# Mutating a minibinder against an archaeal RNA 2',3'-cyclic phosphodiesterase

Target, archaeal RNA 2',3'-cyclic phosphodiesterase: MRTFIAIEIPFFREIEELQKSIEGRAKLVEEENMHITLKFLGEIEEKLIEKIKKIVEECKVDKFKISLQGVGFFPNERYIRVIWIGIDGYEPIVKMAKCIDEKLSKLGFEREKGYVPHLTVARAKGRVSIMNYDRFKNLKFGEVDVREVKIKNSTLTPKGPIYEDVAVIQL

Starting binder: DPILKEYRRLVEKYASAIKRGASEEEIAKHDRDAIEYVLKYSEDEEYMENFFRIYQQVLHEYLGL

Computed backbone of the complex, before any changes:
């Protein structure tokens, strides 16, 4: 099962407005799929879920607040392939992600040095641009009270990925 | 995965050049090489996400970003 560890993100009106301002051919991340990835696990056996759940429990922090702010591009604004929103107050997410990464390495998962959380909102399928980019560049899209971390399953379909909850960890 | 390993190598050349204080021309060449590699796989969402993660990891490791 294709599995990842994530924080679900509400679909603020301003995120929808940003997505509607994308010109060109792009695949928009659906409302139900908005998330910040802490760790991608890849294809794993279901029997590992309980061990992974325990690791996330050991690495949880107290609930915290983040702010969704600013727009970025990968690889850059000339060659846009991914459009993403930045995260202010993300230090608790990094703390959890580093703890999880370290403990998962003992189960044979590859170590990931360096982690900067982000919220992907669209993927380019051709040349894209953002109408009224100056409005969004430094916009505060919303604040999120982070109270849970989830283990998610991903199934790829012709319509895009379907995400399902495998476990929920309360902070 | 050979594709992810090659991308990491290209980004490491870019980040290493910045760290060494290489010429603006050398840094730009390595940047272009990495971007061109990304564009080869532009239709593959999983590679785009993994390339983005690798980019962040390498820049953090080499440059503290």
């Amino acid at each position: 099962m294709r599995t990842f560890i994530a924080i679900e993100i509400p679909f603020f009106r301003e995120i929808e407005e940003l997505q509607k301002s994308i010109e060109g051919r792009a695949k928009l991340v659906e409302e139900e799929n908005m998330h910040i990835t802490l760790k991608f696990l890849g294809e794993i056996e279901e029997k590992l879920i309980e061990k992974i759940k325990k690791i996330v429990e050991e690495c949880k922090v107290d609930k915290f607040k983040i702010s969704l702010q600013g727009v970025g591009f990968f690889p850059n604004e000339r060659y846009i392939r991914v459009i993403w929103i930045g995260i202010d107050g993300y230090e608790p997410i990094v703390k959890m992600a580093k703890c999880i990464d370290e403990k998962l390495s003992k189960l044979g998962f590859e170590r990931e040095k360096g982690y900067v959380p982000h919220l992907t909102v669209a993927r380019a399928k051709g040349r894209v641009s953002i109408m009224n980019y100056d409005r969004f560049k430094n916009l505060k899209f919303g604040e999120v009270d982070v109270r849970e971390v989830k283990i998610k399953n991903s199934t790829l379909t012709p319509k895009g990925p379907i995400y399902e909850d495998v476990a929920v960890i309360q902070l | 995965d050979p594709i992810l390993k090659e991308y990491r190598r290209l980004v490491e050349k870019y980040a290493s050049a910045i760290k060494r204080g290489a010429s603006e021309e050398e840094i730009a060449k390595h940047d272009r090489d990495a971007i061109e590699y990304v564009l080869k796989y532009s239709e593959d969402e999983e590679y785009m996400e993994n390339f983005f993660r690798i980019y962040q990891q390498v820049l953090h490791e080499y440059l503290g970003l």

None of these binders was made or tested, so all structures and binding effects are computed predictions.

## Round 1: L39I

The binder's L39, in helix 2, rested against the target's Y79 and R81. Following L39I, the binder was predicted to bind about as tightly as the starting design, which was retained.

Isoleucine kept Y79 but no longer reached R81, and the binder's Q56 and Q57 lost contacts too. The site apparently tolerated either hydrophobic shape.

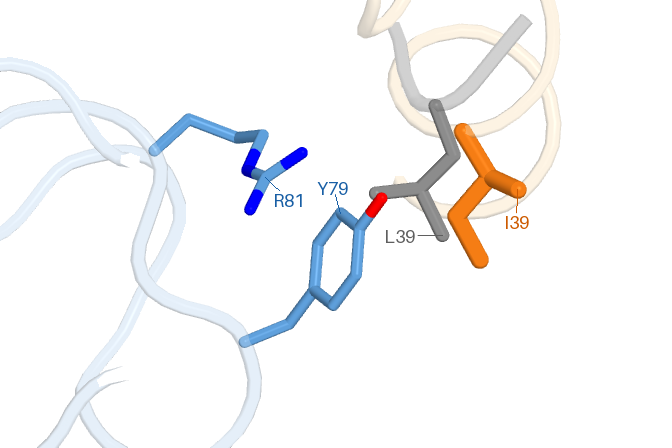
L39I beside the target's Y79 and R81, with the old side chain gray, the new one orange and target residues blue. Only one of the repeated predictions is pictured each time, with dashes for its possible hydrogen bonds; the text counts only contacts that most of the models share.

## Round 2: E49L

The binder's E49, in helix 3, hydrogen-bonded to the target's T120 and lay against R123 in a salt bridge. Once E49L was introduced, the predicted interaction weakened sharply, and the mutation was dropped.

The binder could no longer be placed reliably. Leucine cannot make those polar interactions and presumably offered too little in return.

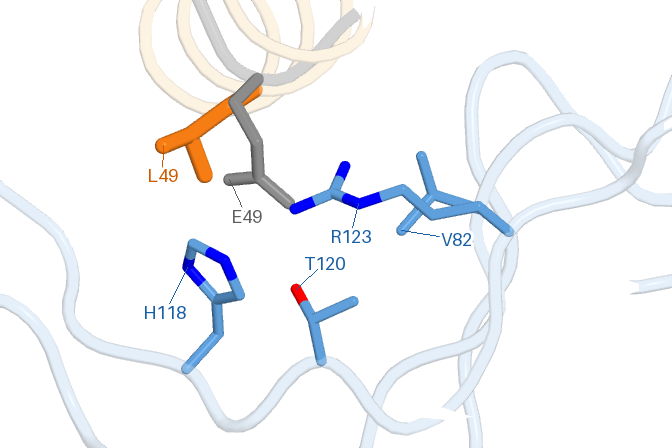
E49L with the target's V82, H118, T120 and R123.

## Round 3: E45L

The binder's E45, in helix 3, touched the target's K27 and R123 and formed salt bridges with K27 and K125. Changing it to leucine worsened predicted binding, so the starting design stayed.

Leucine still lay against K27 and R123, but without the salt bridges. Nonpolar contact was probably a poor substitute for charge in such a basic patch.

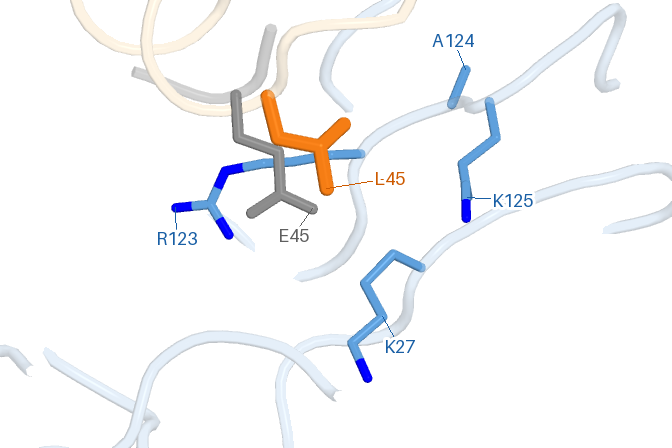
E45L with the target's K27, R123, A124 and K125.

## Round 4: Y55E

The binder's Y55, in helix 3, sat against the target's F74. When introduced into this binder, Y55E impaired predicted binding and was discarded.

No dependable binding arrangement emerged. Replacing an aromatic ring with a carboxylate likely cost hydrophobic contact and put a charge beside a nonpolar surface.

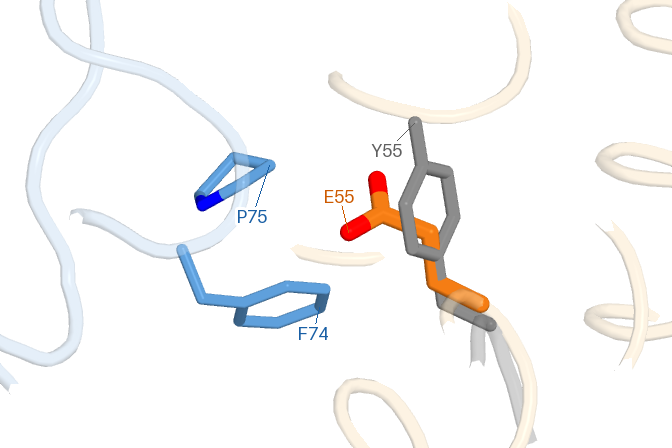
Y55E near the target's F74 and P75.

## Round 5: V38S and E46Y

The binder's V38, in helix 2, contacted the target's F74 and P75, while its E46, in helix 3, paired with the target's R2. Swapping in V38S and E46Y gave a weaker predicted binder, and neither was kept.

Serine made no lasting contact, and tyrosine lay across the target's R2, F40 and G42. The binder moved, its D44 picking up R2 and its E45 trading the target's K27 and K125 for R123 and Y163. Lost hydrophobic contact, lost charge or both could have been responsible.

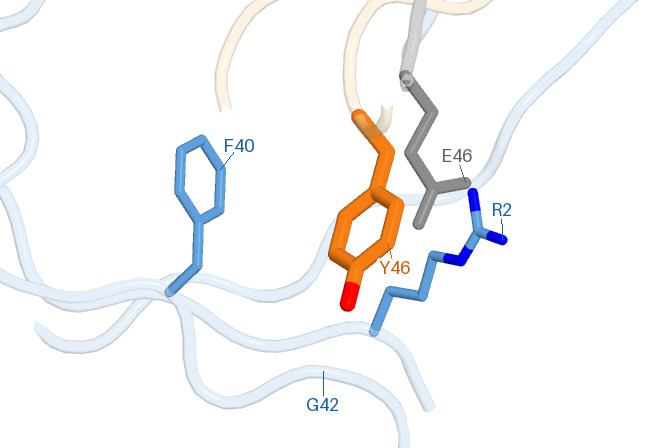
E46Y with the target's R2, F40 and G42.

## Round 6: V38L and E49F

The binder's V38 touched the target's F74 and P75, and its E49 engaged T120 and R123. With V38L and E49F, the modelled complex seemed more tightly bound, and this became the best design so far.

Leucine contacted the target's F74 and R81, while phenylalanine found a different site, on T37, F40 and Y115. As the binder resettled, its E43 paired with the target's K125, and its E45 switched to R123 and Y163. New aromatic packing plausibly outweighed the lost polar bonds, although this round could not separate the mutations.

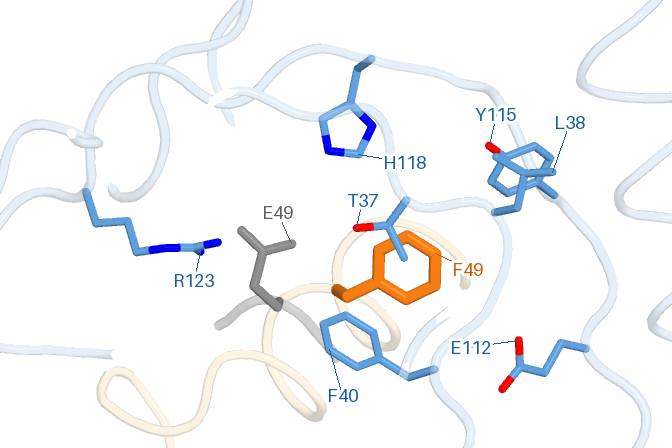
E49F with target residues including T37, F40, Y115 and R123.

## Round 7: D31H

The binder's D31, in helix 2, hydrogen-bonded to the target's N76. Following D31H, the binder was predicted to bind less tightly than the best design so far, so the mutation was set aside.

Histidine kept the hydrogen bond and added contact with the target's Y79, so the contacts alone did not explain the loss. Removing a negative charge near the target's R78 may have mattered.

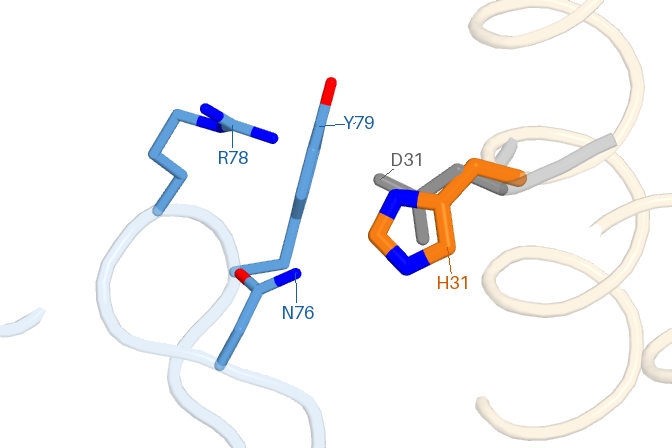
D31H with the target's N76, R78 and Y79.

## Round 8: D31E

D31E lengthened the same binder aspartate, the partner of the target's N76, by one methylene. Once it was introduced, the predicted interaction strengthened, and the mutation was carried forward.

Glutamate held on to N76, touched Y79 and formed a salt bridge with R78, though the binder's Q56 slipped off the target's V116. Histidine had also reached Y79, so the likely advantage was a negative charge that extended to R78.

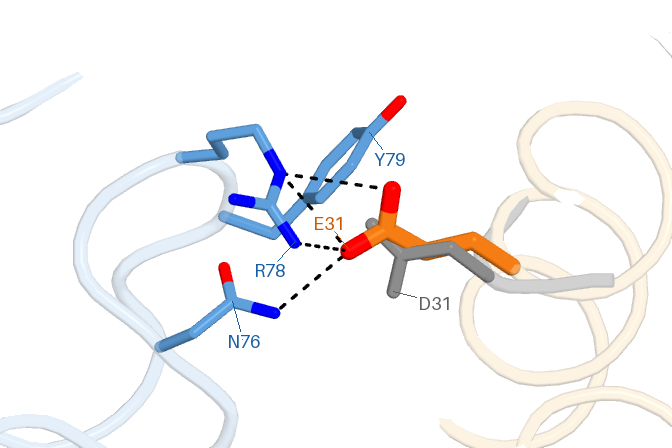
D31E with the target's N76, R78 and Y79.

## Round 9: E46D and F52W

The binder's E46 paired with the target's R2 and touched F40, while its F52, in helix 3, nestled against F74, W84 and H118. Together, E46D and F52W greatly worsened predicted binding and were rejected.

Aspartate kept R2 but lost F40, and tryptophan added V82 to the old contacts. The binder changed position, breaking the hydrogen bond from its Y14 to the target's R78 and pulling its E31 off Y79. Either the shorter acid or the bulkier ring could have upset the fit.

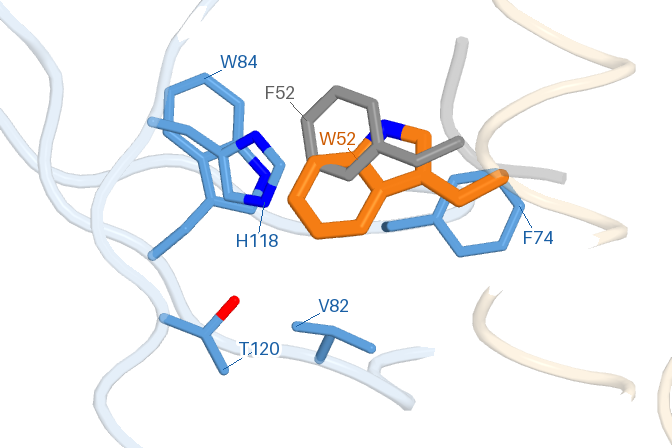
F52W with the target's F74, V82, W84, H118 and T120.

## Round 10: E45M and E46I

The binder's E45 now hydrogen-bonded to the target's Y163, and its E46 engaged R2 and F40. When introduced together, E45M and E46I severely impaired predicted binding, so both glutamates stayed.

Methionine lay against the target's R123 and P161, and isoleucine against R2 and F40. The hydrogen bond and salt bridge were gone, and the binder's F49 lost the target's Y115. Stripping neighboring acids from a surface facing arginines was the likely problem, though each mutation's share was unclear.

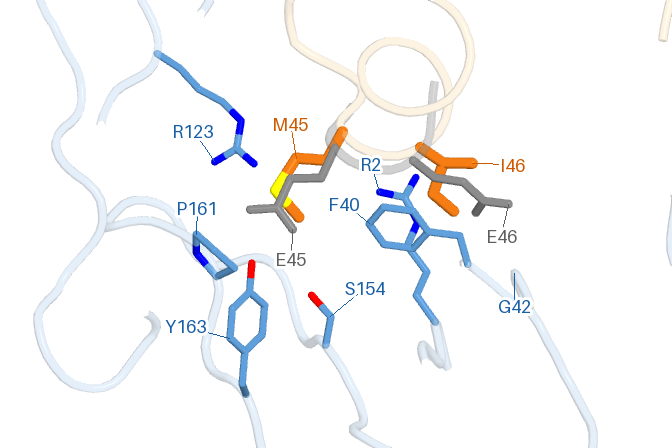
E45M and E46I with target residues including R2, F40, R123, P161 and Y163.

## Round 11: F49Y

The binder's F49 sat on the target's T37, F40 and Y115. Swapping in F49Y produced a weaker predicted binder, and phenylalanine was retained.

Tyrosine touched the same residues, and the binder's D44 even gained a salt bridge with the target's R2. The contacts did not account for the result, but the added hydroxyl may have been partly buried without a partner.

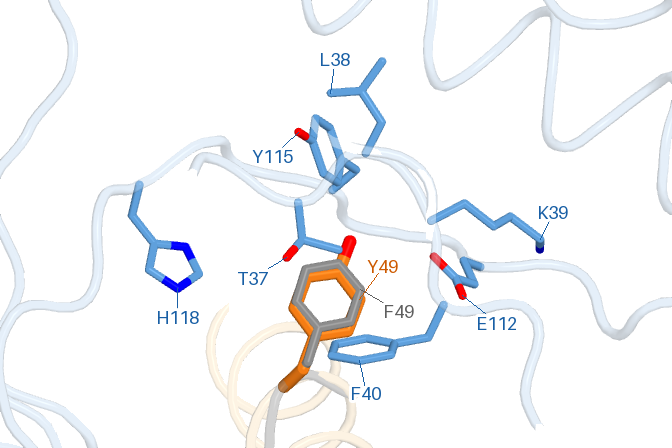
F49Y with target residues including T37, F40 and Y115.

## Round 12: E46I

This round changed only the binder's E46, the partner of the target's R2 and F40. With E46I, the modelled complex seemed far more loosely bound, and the mutation was dropped.

Isoleucine made no persistent contact, and the binder's Y14 and L38 let go of the target's R78 and R81, respectively. E46I was thus enough for a large loss without E45M, suggesting that this glutamate helped anchor the whole binder.

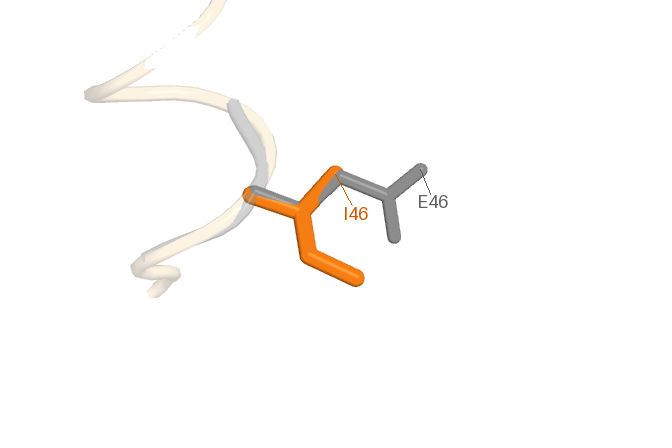
E46I, with the old binder overlaid on the new pose and no target residue close enough to draw.

## Round 13: F49L

F49L put an aliphatic side chain where the binder's ring met the target's T37, F40 and Y115. Following this mutation, the binder was predicted to bind much less tightly, so F49 stayed.

Leucine left that site and only grazed the target's R123. The binder shifted, and its E31 lost R78 and Y79. Hydrophobicity alone apparently could not replace a flat ring, which suggested that E49F had contributed to the gain in round 6.

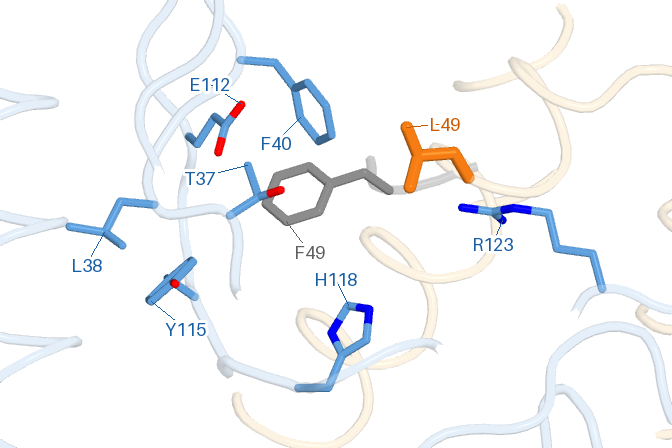
F49L with target residues including T37, F40, Y115 and R123.

## Round 14: F49A and Y55F

The binder's F49 contacted the target's T37, F40 and Y115, while its Y55 touched F74 and P75 and hydrogen-bonded to N76. Once F49A and Y55F were introduced, the predicted interaction weakened, and neither was adopted.

Alanine merely brushed the target's R123, phenylalanine 55 kept only F74, and the binder drifted. Losing the ring at 49 or the hydroxyl at 55 could each have hurt. The contacts did not explain why this pair cost less than F49L.

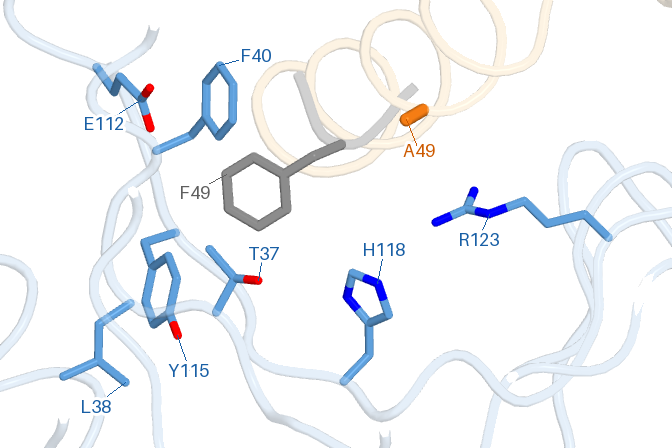
F49A with target residues including T37, F40, Y115 and R123.

## Round 15: S42E

The binder's S42, in the loop between helices 2 and 3, had no consistent target contact at this stage. Changing it to glutamate improved predicted binding, making this the best design so far.

Glutamate formed a salt bridge with the target's R81, which the binder's L38 no longer touched, and the binder's D44 paired with the target's R2. The loop probably benefited from a longer, acidic side chain facing this basic surface.

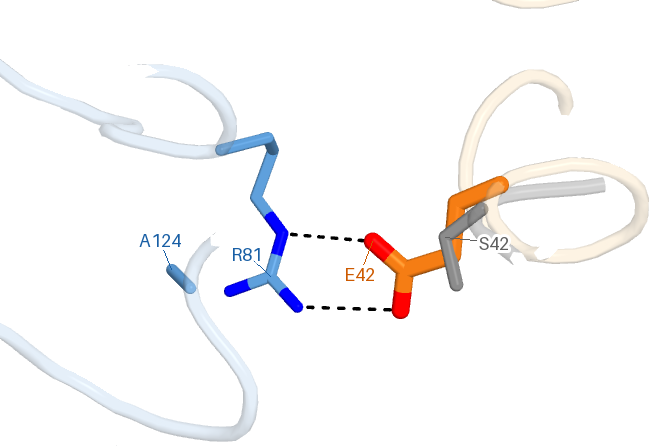
S42E with the target's R81 and A124.

## Round 16: E12K

The binder's E12, in helix 1, made no stable contact with the target. When introduced into this binder, E12K had essentially no effect on predicted binding and was not kept.

Lysine found no partner either. The position was presumably too far from the interface for a charge reversal to matter.

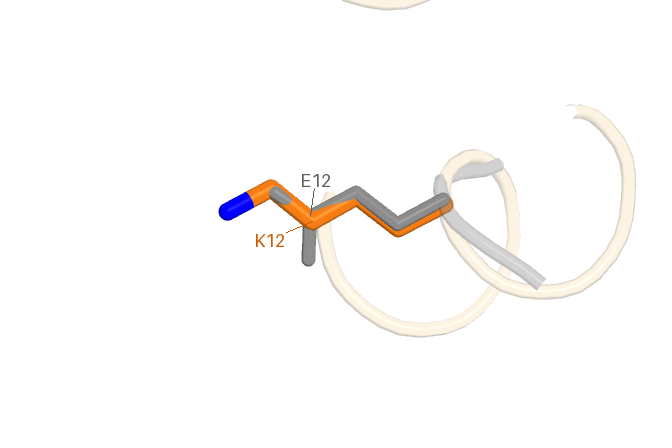
E12K, with no target residue close enough to draw.

## Round 17: E42M

The binder's E42 formed a salt bridge with the target's R81. Swapping in E42M left a weaker predicted binder, so glutamate remained.

Methionine still lay against R81, while the binder's L38 regained that arginine and its E45 paired with the target's R123. These contacts evidently did not compensate, pointing to charge rather than length alone as the benefit of E42.

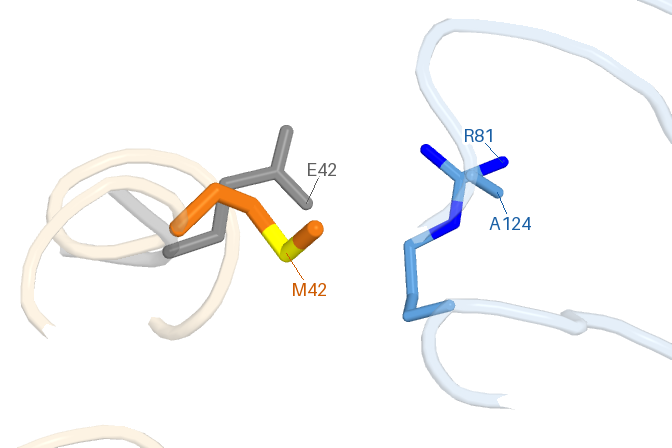
E42M with the target's R81 and A124.

## Round 18: D44E

The binder's D44, in the same loop, paired with the target's R2. With D44E, the modelled complex seemed much more loosely bound, and the mutation was rejected.

Glutamate had no regular target partner. The binder moved, with its Y14, E31 and L39 losing the target's R78, Y79 and R81, respectively. Since the charge was unchanged, aspartate's shorter geometry probably suited the loop or its approach to R2.

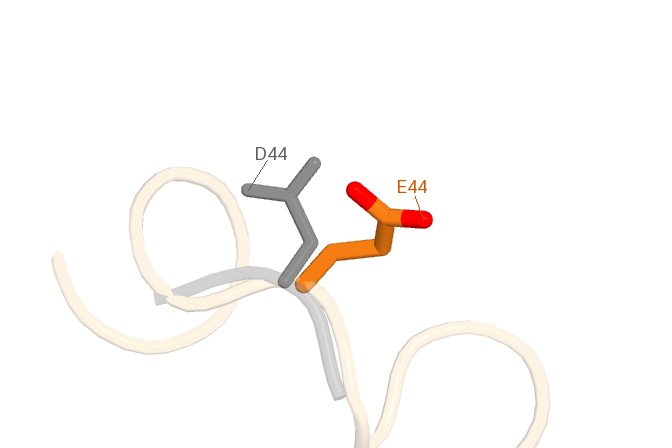
D44E, with the old binder overlaid on the new pose and no target residue close enough to draw.

## The final design and what this target wants

The best design overall came from round 15 and carried D31E, V38L, S42E and E49F. It was predicted to bind far better than the starting design, with a confidently modelled interface.

Final binder: DPILKEYRRLVEKYASAIKRGASEEEIAKHERDAIEYLLKYEEDEEYMFNFFRIYQQVLHEYLGL

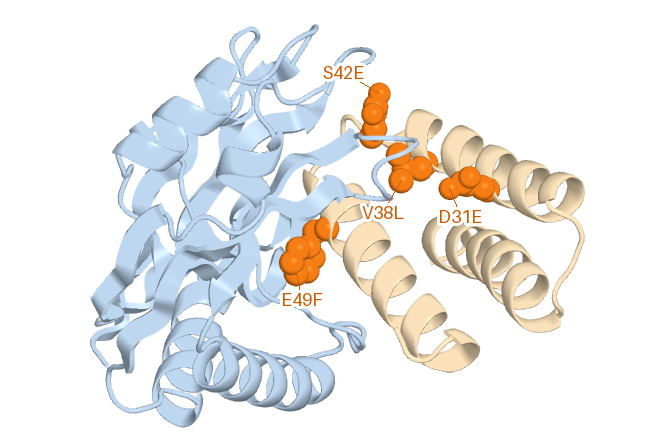
The final complex, with the target pale blue, the binder pale orange and side chains that differ from the start as orange spheres.

The predictions favored a hydrophobic center flanked by acids. The binder's L38, M48, F51, F52 and Y55 gathered around the target's F74, with F52 also reaching W84 and H118 and I35 covering P75 and Y79. Position 49 did best with phenylalanine against the target's T37, F40 and Y115, while position 39 accepted leucine or isoleucine.

Around that center, the predictions favored glutamate at binder positions 31, 42 and 46, facing the target's R78, R81 and R2, respectively. They also supported keeping D44 for the target's R2 and E45, which ended up beside F40 and Y163. The binder's E43 paired with the target's K125 but was never varied.

The changes they discouraged were replacing the acids at 31, 42, 45 or 46 with uncharged side chains, putting glutamate at 55, and exchanging F49 for leucine or tyrosine. Even an acid needed the appropriate length: glutamate was predicted to beat aspartate at 31, while the reverse held at 44.